Interviewer: What is the target?

Designer: It is a DUF1564 family protein from Leptospira, or possibly one domain of it.

Interviewer: The target sequence is MEEKFVQYLIRKKVLRRIDLRVSSDLSLLWDFAVRKTGDPKFLYSHLLQSYRIRKVGGRLSQWEFRKFARNDSRKRICVDFRDYWESACLAYGHGTSVSGFMNALLELEKDRLSRPSALFGLDRVA

The starting binder is MFRFLSKKNFFRAMLKAIADDLEDELEYEIERKGGEDSDDIIEDIKERIEEMFEFFRELFERYFKR

Predicted starting complex, target first:
């Protein structure tokens, strides 16, 4: 039922299913933030928007990209297809993988995402 | 700035995404239409190219236009 609708959206190039690696020390934060946004694709979009804002404002600090071990988490998620392509281009542009790029954003947003009252953007549309 | 955003690598990723998406679209159209109505398949591919061009133009302007 819902899975068939997700498959339809993937076929129509609205969503993309990806395997995102998340470092073990950030995995609980990822899960907590997903609960707050309601869906992994909204967290993914929020992280990408954070990059856009930080880049415009000149607030991209020193940034080390992570490498992933076998025991690091693997999050199988569906994300907005356009967000995936944008993040892939940015990741390559910065010389890292998509997972490396998104983990860096997750770390940069760690304090904000840890707060119980943190609110995410309202650009969540069907 | 800790790391600059490489135009070369960004563009290479764009080209790969376009190529992969067009291959997927073509395979889907051929499978769905059974190889008939090649004019319809060509028109669908043209529409997809226009969509991707506009999307990637927006990205390029966002990150590399002053």

Where does it sit?

Designer: Its two helices lie against the target helix bearing R82, W85, E86, C89 and Y92, while its N-terminal loop reaches toward the target's W63, F65 and H94. All structures and binding changes here are computed, not measured.

Interviewer: That design is our first reference. One candidate replaces M to S at position 1, K to R at 16 and D to E at 21. M1, in the loop, grazes the target's H94. In the first helix, K16 has no lasting contact, and D21 meets the target's K13 and W85. How does predicted affinity compare?

Designer: It outperforms the reference and takes its place. S1 touches the target's Q62 and makes a backbone hydrogen bond to H94. The new arginine brushes Y92, and E21 keeps both the K13 salt bridge and the W85 contact. Better loop anchoring may help, but no replacement can be credited alone.

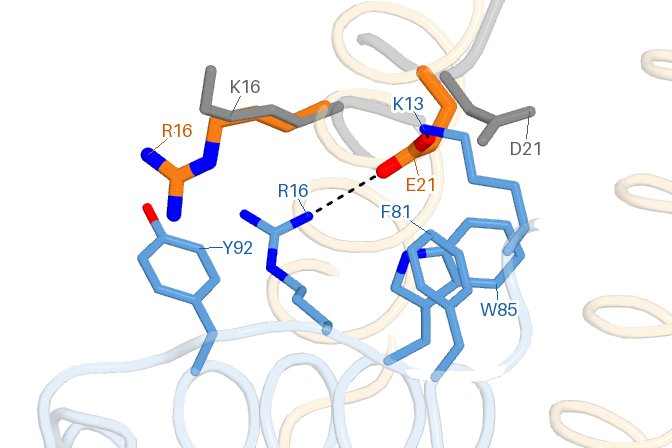
D to E at 21 and K to R at 16 near the target's K13, W85 and Y92, with old side chains gray, new ones orange and target residues blue. These views use one predicted model apiece and draw its polar contacts as dashes; the text counts only contacts that most of the models share.

Interviewer: The binder's N9, early in the first helix, skims the target's Y92 and G93. How would modelled binding shift with N to S at position 9?

Designer: It would probably not shift, so the reference stays. Serine skims the same residues, suggesting that either small polar side chain suits this edge.

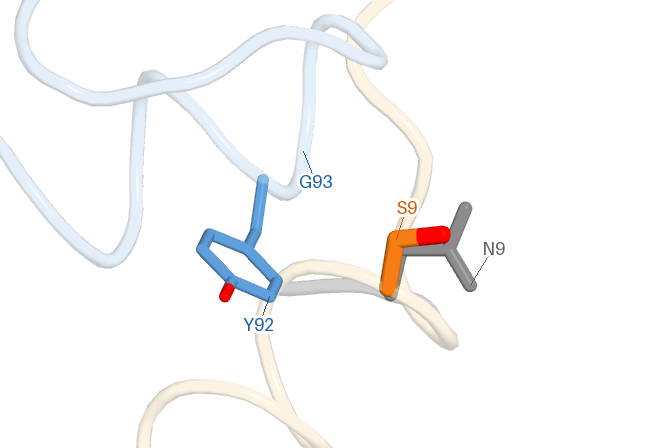
N to S at 9, beside the target's Y92 and G93.

Interviewer: D39, in the binder's second helix, stays clear of the target. Describe the change in predicted affinity from D to E at position 39.

Designer: It holds steady, and the reference is unchanged. Glutamate keeps the charge and is likewise out of contact.

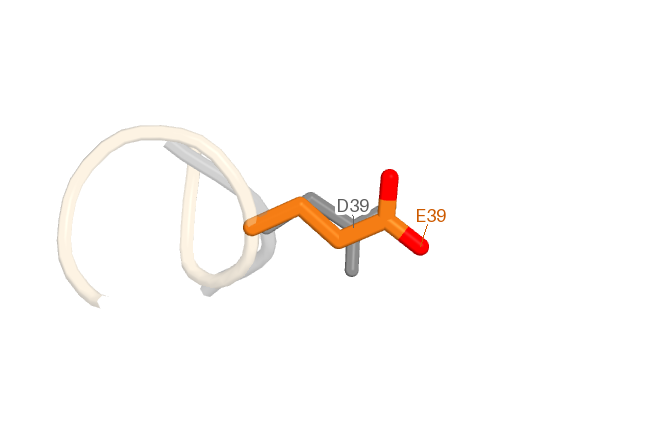
D to E at 39, with no target residue close enough to draw.

Interviewer: Take A to V at position 17, K to E at 33 and M to Q at 52. Of the old residues, only M52, in the second helix, has a stable contact, with the target's W85. Would this candidate be expected to beat the reference?

Designer: Probably not; it would fall short. V17 and Q52 both touch W85, E33 touches nothing on the target, and salt bridges to the target's R11 and R82 disappear. A polar amide may suit tryptophan less than methionine does, though the replacements are not separated here.

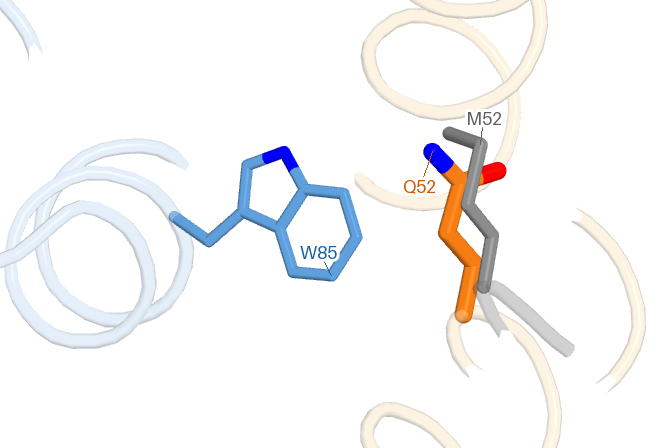
M to Q at 52, beside the target's W85.

Interviewer: The binder's M14 rests against the target's C89. Is predicted binding weaker or stronger with M to F at position 14?

Designer: Neither, so methionine stays. The ring meets W85 instead, and the binder's F56 also loses C89. One hydrophobic contact seems to be traded for another.

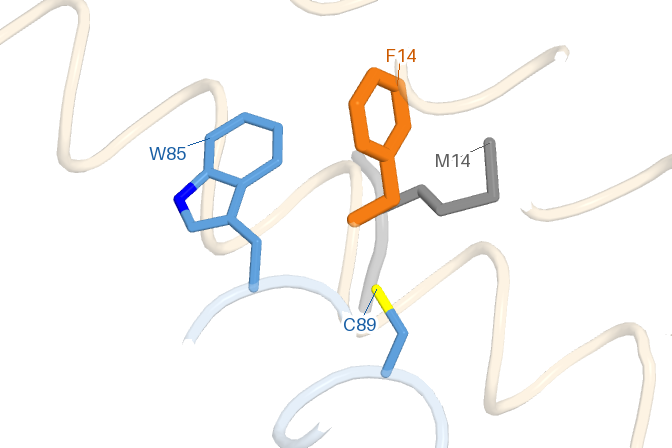
M to F at 14, with the target's W85 and C89.

Interviewer: Consider S to N at position 1, L to A at 5 and N to H at 9. S1 meets the target's Q62 and H94, L5 lies against L90, G93 and H94, and N9 skims Y92 and G93. How does this compare in the model?

Designer: It falls far short of the reference. H9 settles against Y92, but N1 only grazes the target's G58, and A5 only G93. Losing leucine's bulk and the hydrogen bond to H94 plausibly loosens the loop.

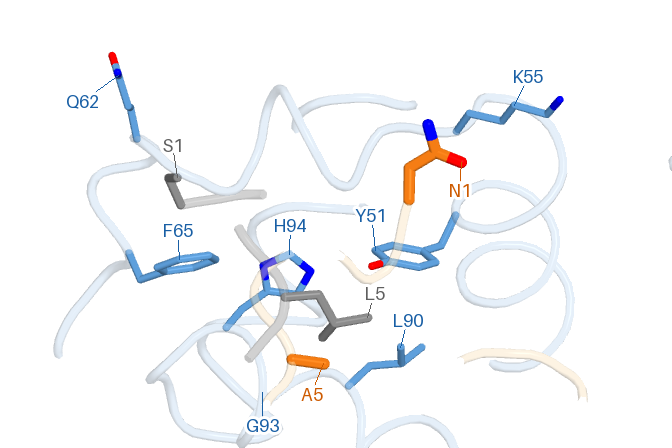
L to A at 5 and S to N at 1, near the target's Q62, L90, G93 and H94.

Interviewer: The binder's F2 nestles among target residues including W63, F65, H94 and F101. F10 touches the target's C89 and L90, and Y28 its R11. How would modelled binding shift with F to Y at positions 2 and 10, plus Y to R at 28?

Designer: It would likely weaken sharply. Y2 retains only H94, Y10 keeps its predecessor's partners, and R28 hardly reaches R11. The largely hydrophobic pocket may reject a hydroxyl at position 2, though that replacement is not isolated.

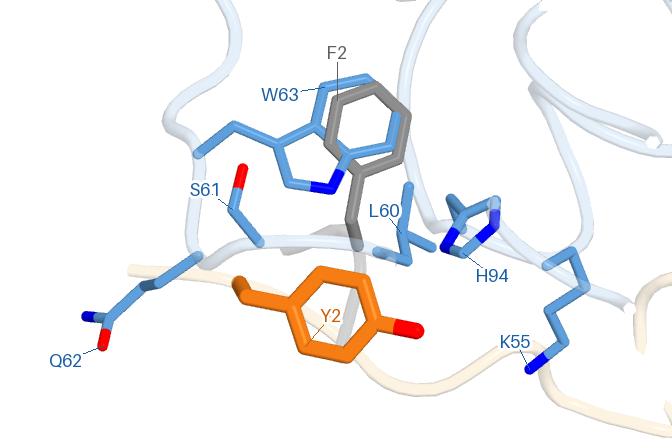
F to Y at 2 near the target's L60, W63 and H94, with the old binder laid onto the new pose.

Interviewer: Describe the predicted effect of Y to R at position 28 alone, replacing the tyrosine that lies against the target's R11.

Designer: Predicted affinity holds steady, and the reference remains. Contact with R11 fades, as does the salt bridge it makes with the binder's E25. That patch looks dispensable, which points to the new tyrosines in the previous loss.

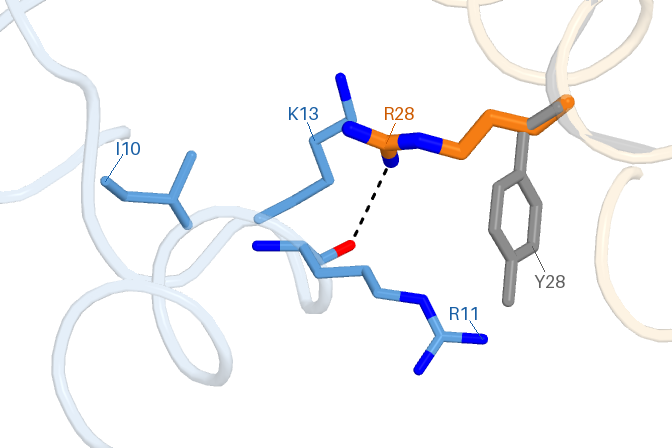
Y to R at 28, near the target's R11 and K13.

Interviewer: In the second helix, F55 covers the target's R82 and W85, L59 touches E86, and R62 pairs with E86 near the target's like-charged R52. Would F to L at position 55, L to Q at 59 and R to H at 62 be expected to beat the reference?

Designer: Probably not; it would fall short. L55 keeps R82 but loses W85, Q59 still touches E86, and H62 gives up the salt bridge. Losing either the ring or the charge pair could be responsible.

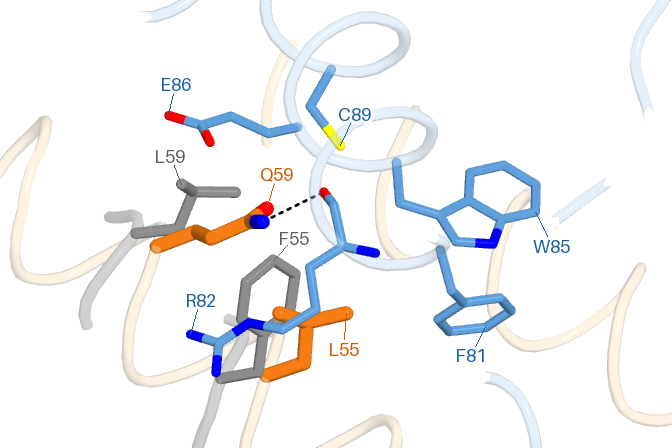
F to L at 55 and L to Q at 59, near the target's R82, W85 and E86.

Interviewer: Weaker or stronger in the model: F to H at position 55, over the target's R82 and W85?

Designer: Neither, so phenylalanine stays. Histidine loses W85 but still lies against R82 and hydrogen-bonds to its backbone. A flat ring with an added polar bond may be a fair exchange.

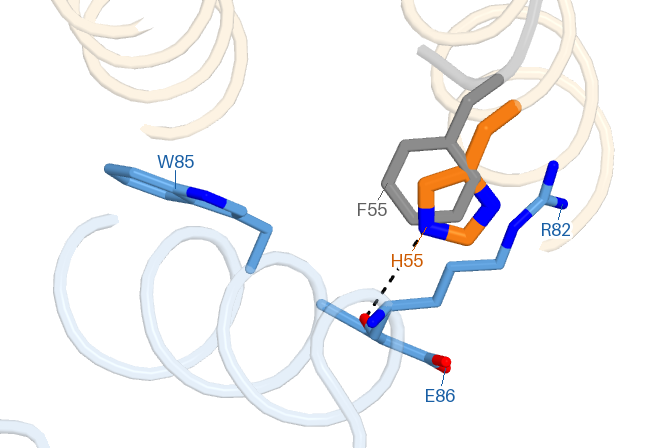
F to H at 55, with the target's R82, W85 and E86.

Interviewer: Now take R to K at position 3, L to I at 5 and R to K at 62. R3 brushes the target's Q62, L5 meets L90, G93 and H94, and the binder's R62 pairs with E86. How does predicted affinity compare?

Designer: It matches the reference closely and is not adopted. K3 touches the target's S61, I5 keeps G93 and H94, and K62 preserves the salt bridge. Conserving charge and hydrophobic bulk appears sufficient.

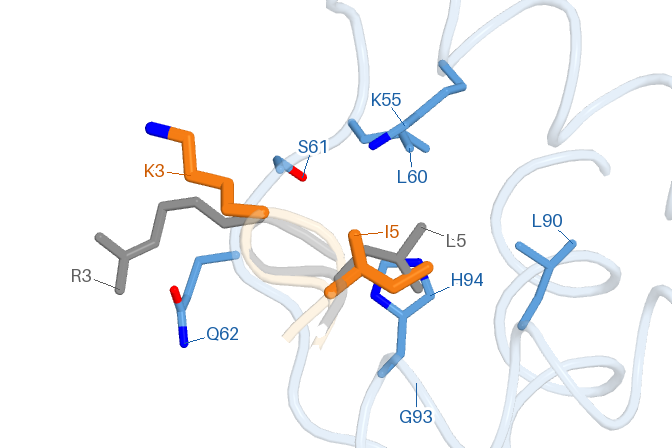
L to I at 5 and R to K at 3, near the target's S61, L90, G93 and H94.

Interviewer: The binder's E21 and E58 form salt bridges with the target's K13 and R82. Its Y63 lies among the target's Y51, K55 and L90 and hydrogen-bonds to E86. How would modelled binding shift with E to Q at position 21, E to A at 58 and Y to H at 63?

Designer: It would likely weaken. H63 keeps much of the tyrosine's network, and Q21 touches K13 and F81, but both salt bridges vanish. Removing acids opposite basic target residues is a plausible cause.

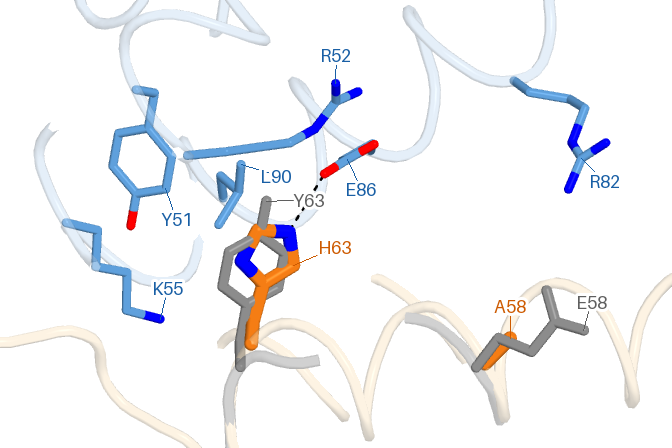
Y to H at 63 and E to A at 58, near the target's Y51, R82, E86 and L90.

Interviewer: Describe the predicted change from S to N at position 1, A to V at 13 and F to E at 55. S1 meets the target's Q62 and H94, A13 faces C89 and Y92, and F55 covers R82 and W85.

Designer: Predicted affinity falls steeply. V13 adds W85 and A88, but N1 loses the H94 bond, and E55 touches R82 without a salt bridge. The binder's F10, M14 and M52 also lose contacts. Crowding by valine, the missing ring or a looser loop could each contribute.

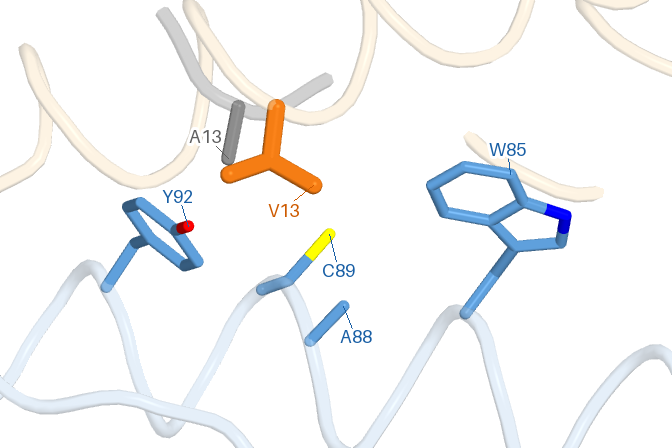
A to V at 13, with the target's W85, A88, C89 and Y92.

Interviewer: The binder's A17 has no lasting hold on the target. Would A to V at position 17, by itself, be expected to beat the reference?

Designer: Most likely, yes, and it becomes the reference. Valine reaches the target's W85, A88, C89 and Y92, apparently filling a hydrophobic hollow that alanine leaves open. The loop also shifts, with the binder's R3 gaining a backbone hydrogen bond to H94. The earlier candidate containing V17 probably suffered from its other replacements.

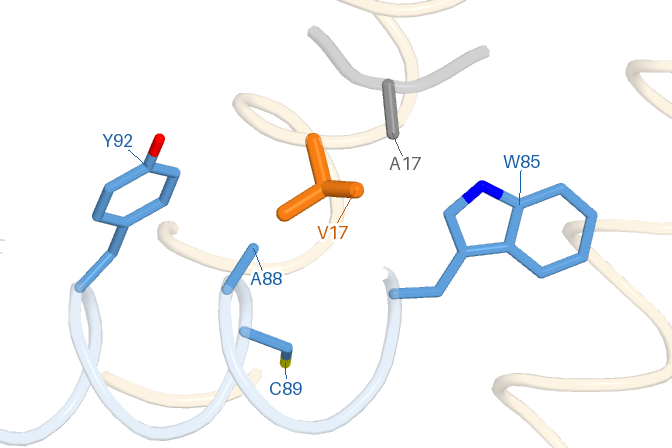
A to V at 17, with the target's W85, A88, C89 and Y92.

Interviewer: In this reference, F2 touches the target's Q62 and W63, N9 its G93, and F55 its R82, W85 and E86. Is predicted binding weaker or stronger with F to L at position 2, N to S at 9 and F to M at 55?

Designer: Weaker. L2 keeps the same partners, and S9 hydrogen-bonds to the G93 backbone, while M55 loses E86. Since serine was tolerated before, suspicion falls on the two lost rings.

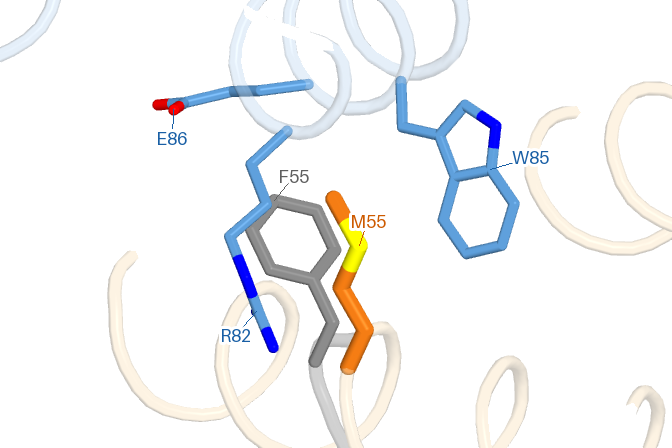
F to M at 55, beside the target's R82, W85 and E86.

Interviewer: How does F to M at position 55 alone compare in the model, replacing the ring over the target's R82, W85 and E86?

Designer: It falls far short of the reference. Methionine still reaches R82 and W85 but not E86, and the binder's R3 lets go of H94. Given histidine's earlier result, a flat ring seems to matter more than hydrophobicity. The contacts do not explain why this fares worse than the preceding combination.

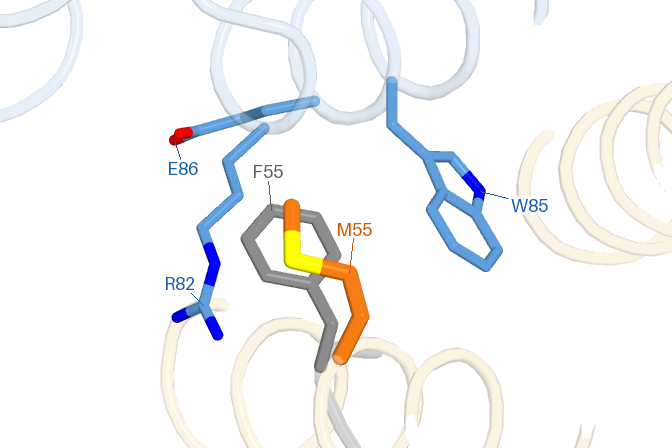
F to M at 55 on its own, with the target's R82, W85 and E86.

Interviewer: How would modelled binding shift with F to M at positions 2 and 55, plus E to K at 25? F2 touches the target's Q62 and W63, E25 now pairs with K13, and F55 covers R82, W85 and E86.

Designer: It would likely weaken greatly. M2 only skims the pocket, and K25 loses the salt bridge, though the binder's E21 picks up K13. M55 again misses E86 and could account for the drop by itself.

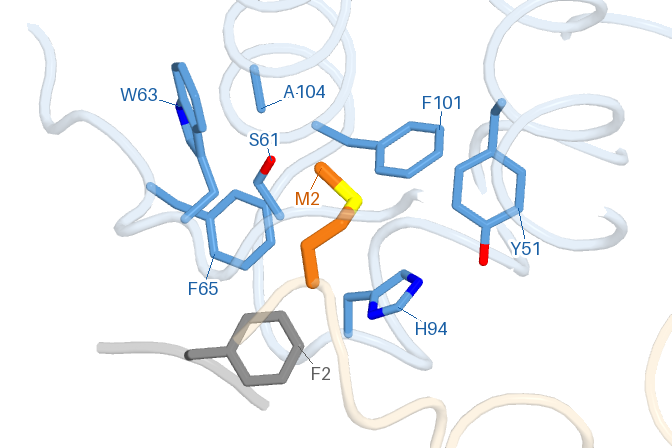
F to M at 2 near the target's S61, W63 and F65, with the old binder laid onto the new pose.

Interviewer: Describe the predicted change from F to P at position 4, R to L at 48 and L to A at 59. F4 grazes the target's G93 and H94, R48 in the second helix meets K13, F81 and W85, and L59 touches E86.

Designer: Predicted affinity rises, making this the reference. P4 grazes the same residues, L48 keeps K13 and W85, and A59 leaves the interface. The binder's F2 gains the target's F65, H94 and T96. Leucine removes a positive charge beside K13, and proline may stiffen the loop, but their shares are unknown.

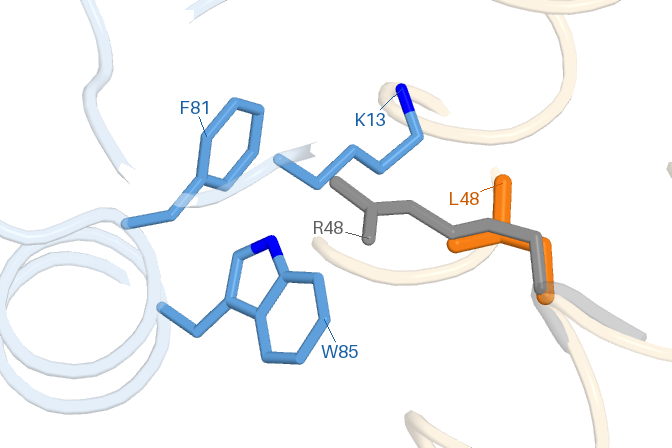
R to L at 48, with the target's K13, F81 and W85.

Interviewer: Which design is best overall?

Designer: That one, predicted to bind far better than the start, with a confidently modelled interface. It carries forward S1, P4, R16, V17, E21, L48 and A59.

Its sequence is SFRPLSKKNFFRAMLRVIADELEDELEYEIERKGGEDSDDIIEDIKELIEEMFEFFREAFERYFKR

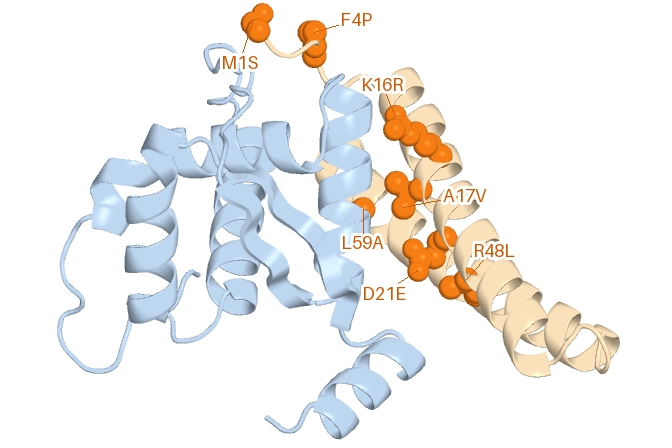
The whole final complex, with the target pale blue, the binder pale orange and side chains that differ from the start as orange spheres.

Interviewer: What does this target want from a binder?

Designer: The predictions favor hydrophobic cover around the target's W85, C89 and Y92, with valine at binder position 17 and a flat ring at 55. Those have the clearest support, from single replacements. Combined replacements suggest keeping phenylalanine at 2 for the target's W63 and F65 pocket, leucine or isoleucine at 5, and a loop backbone able to bond to H94. Around that core, they favor binder acids facing the target's K13 and R82, leucine at 48, and a positive residue at 62 facing E86. They argue against methionine at 55 and, less certainly, against tyrosine at 2 or 10, alanine at 5, glutamine at 52 and removing several salt bridges at once.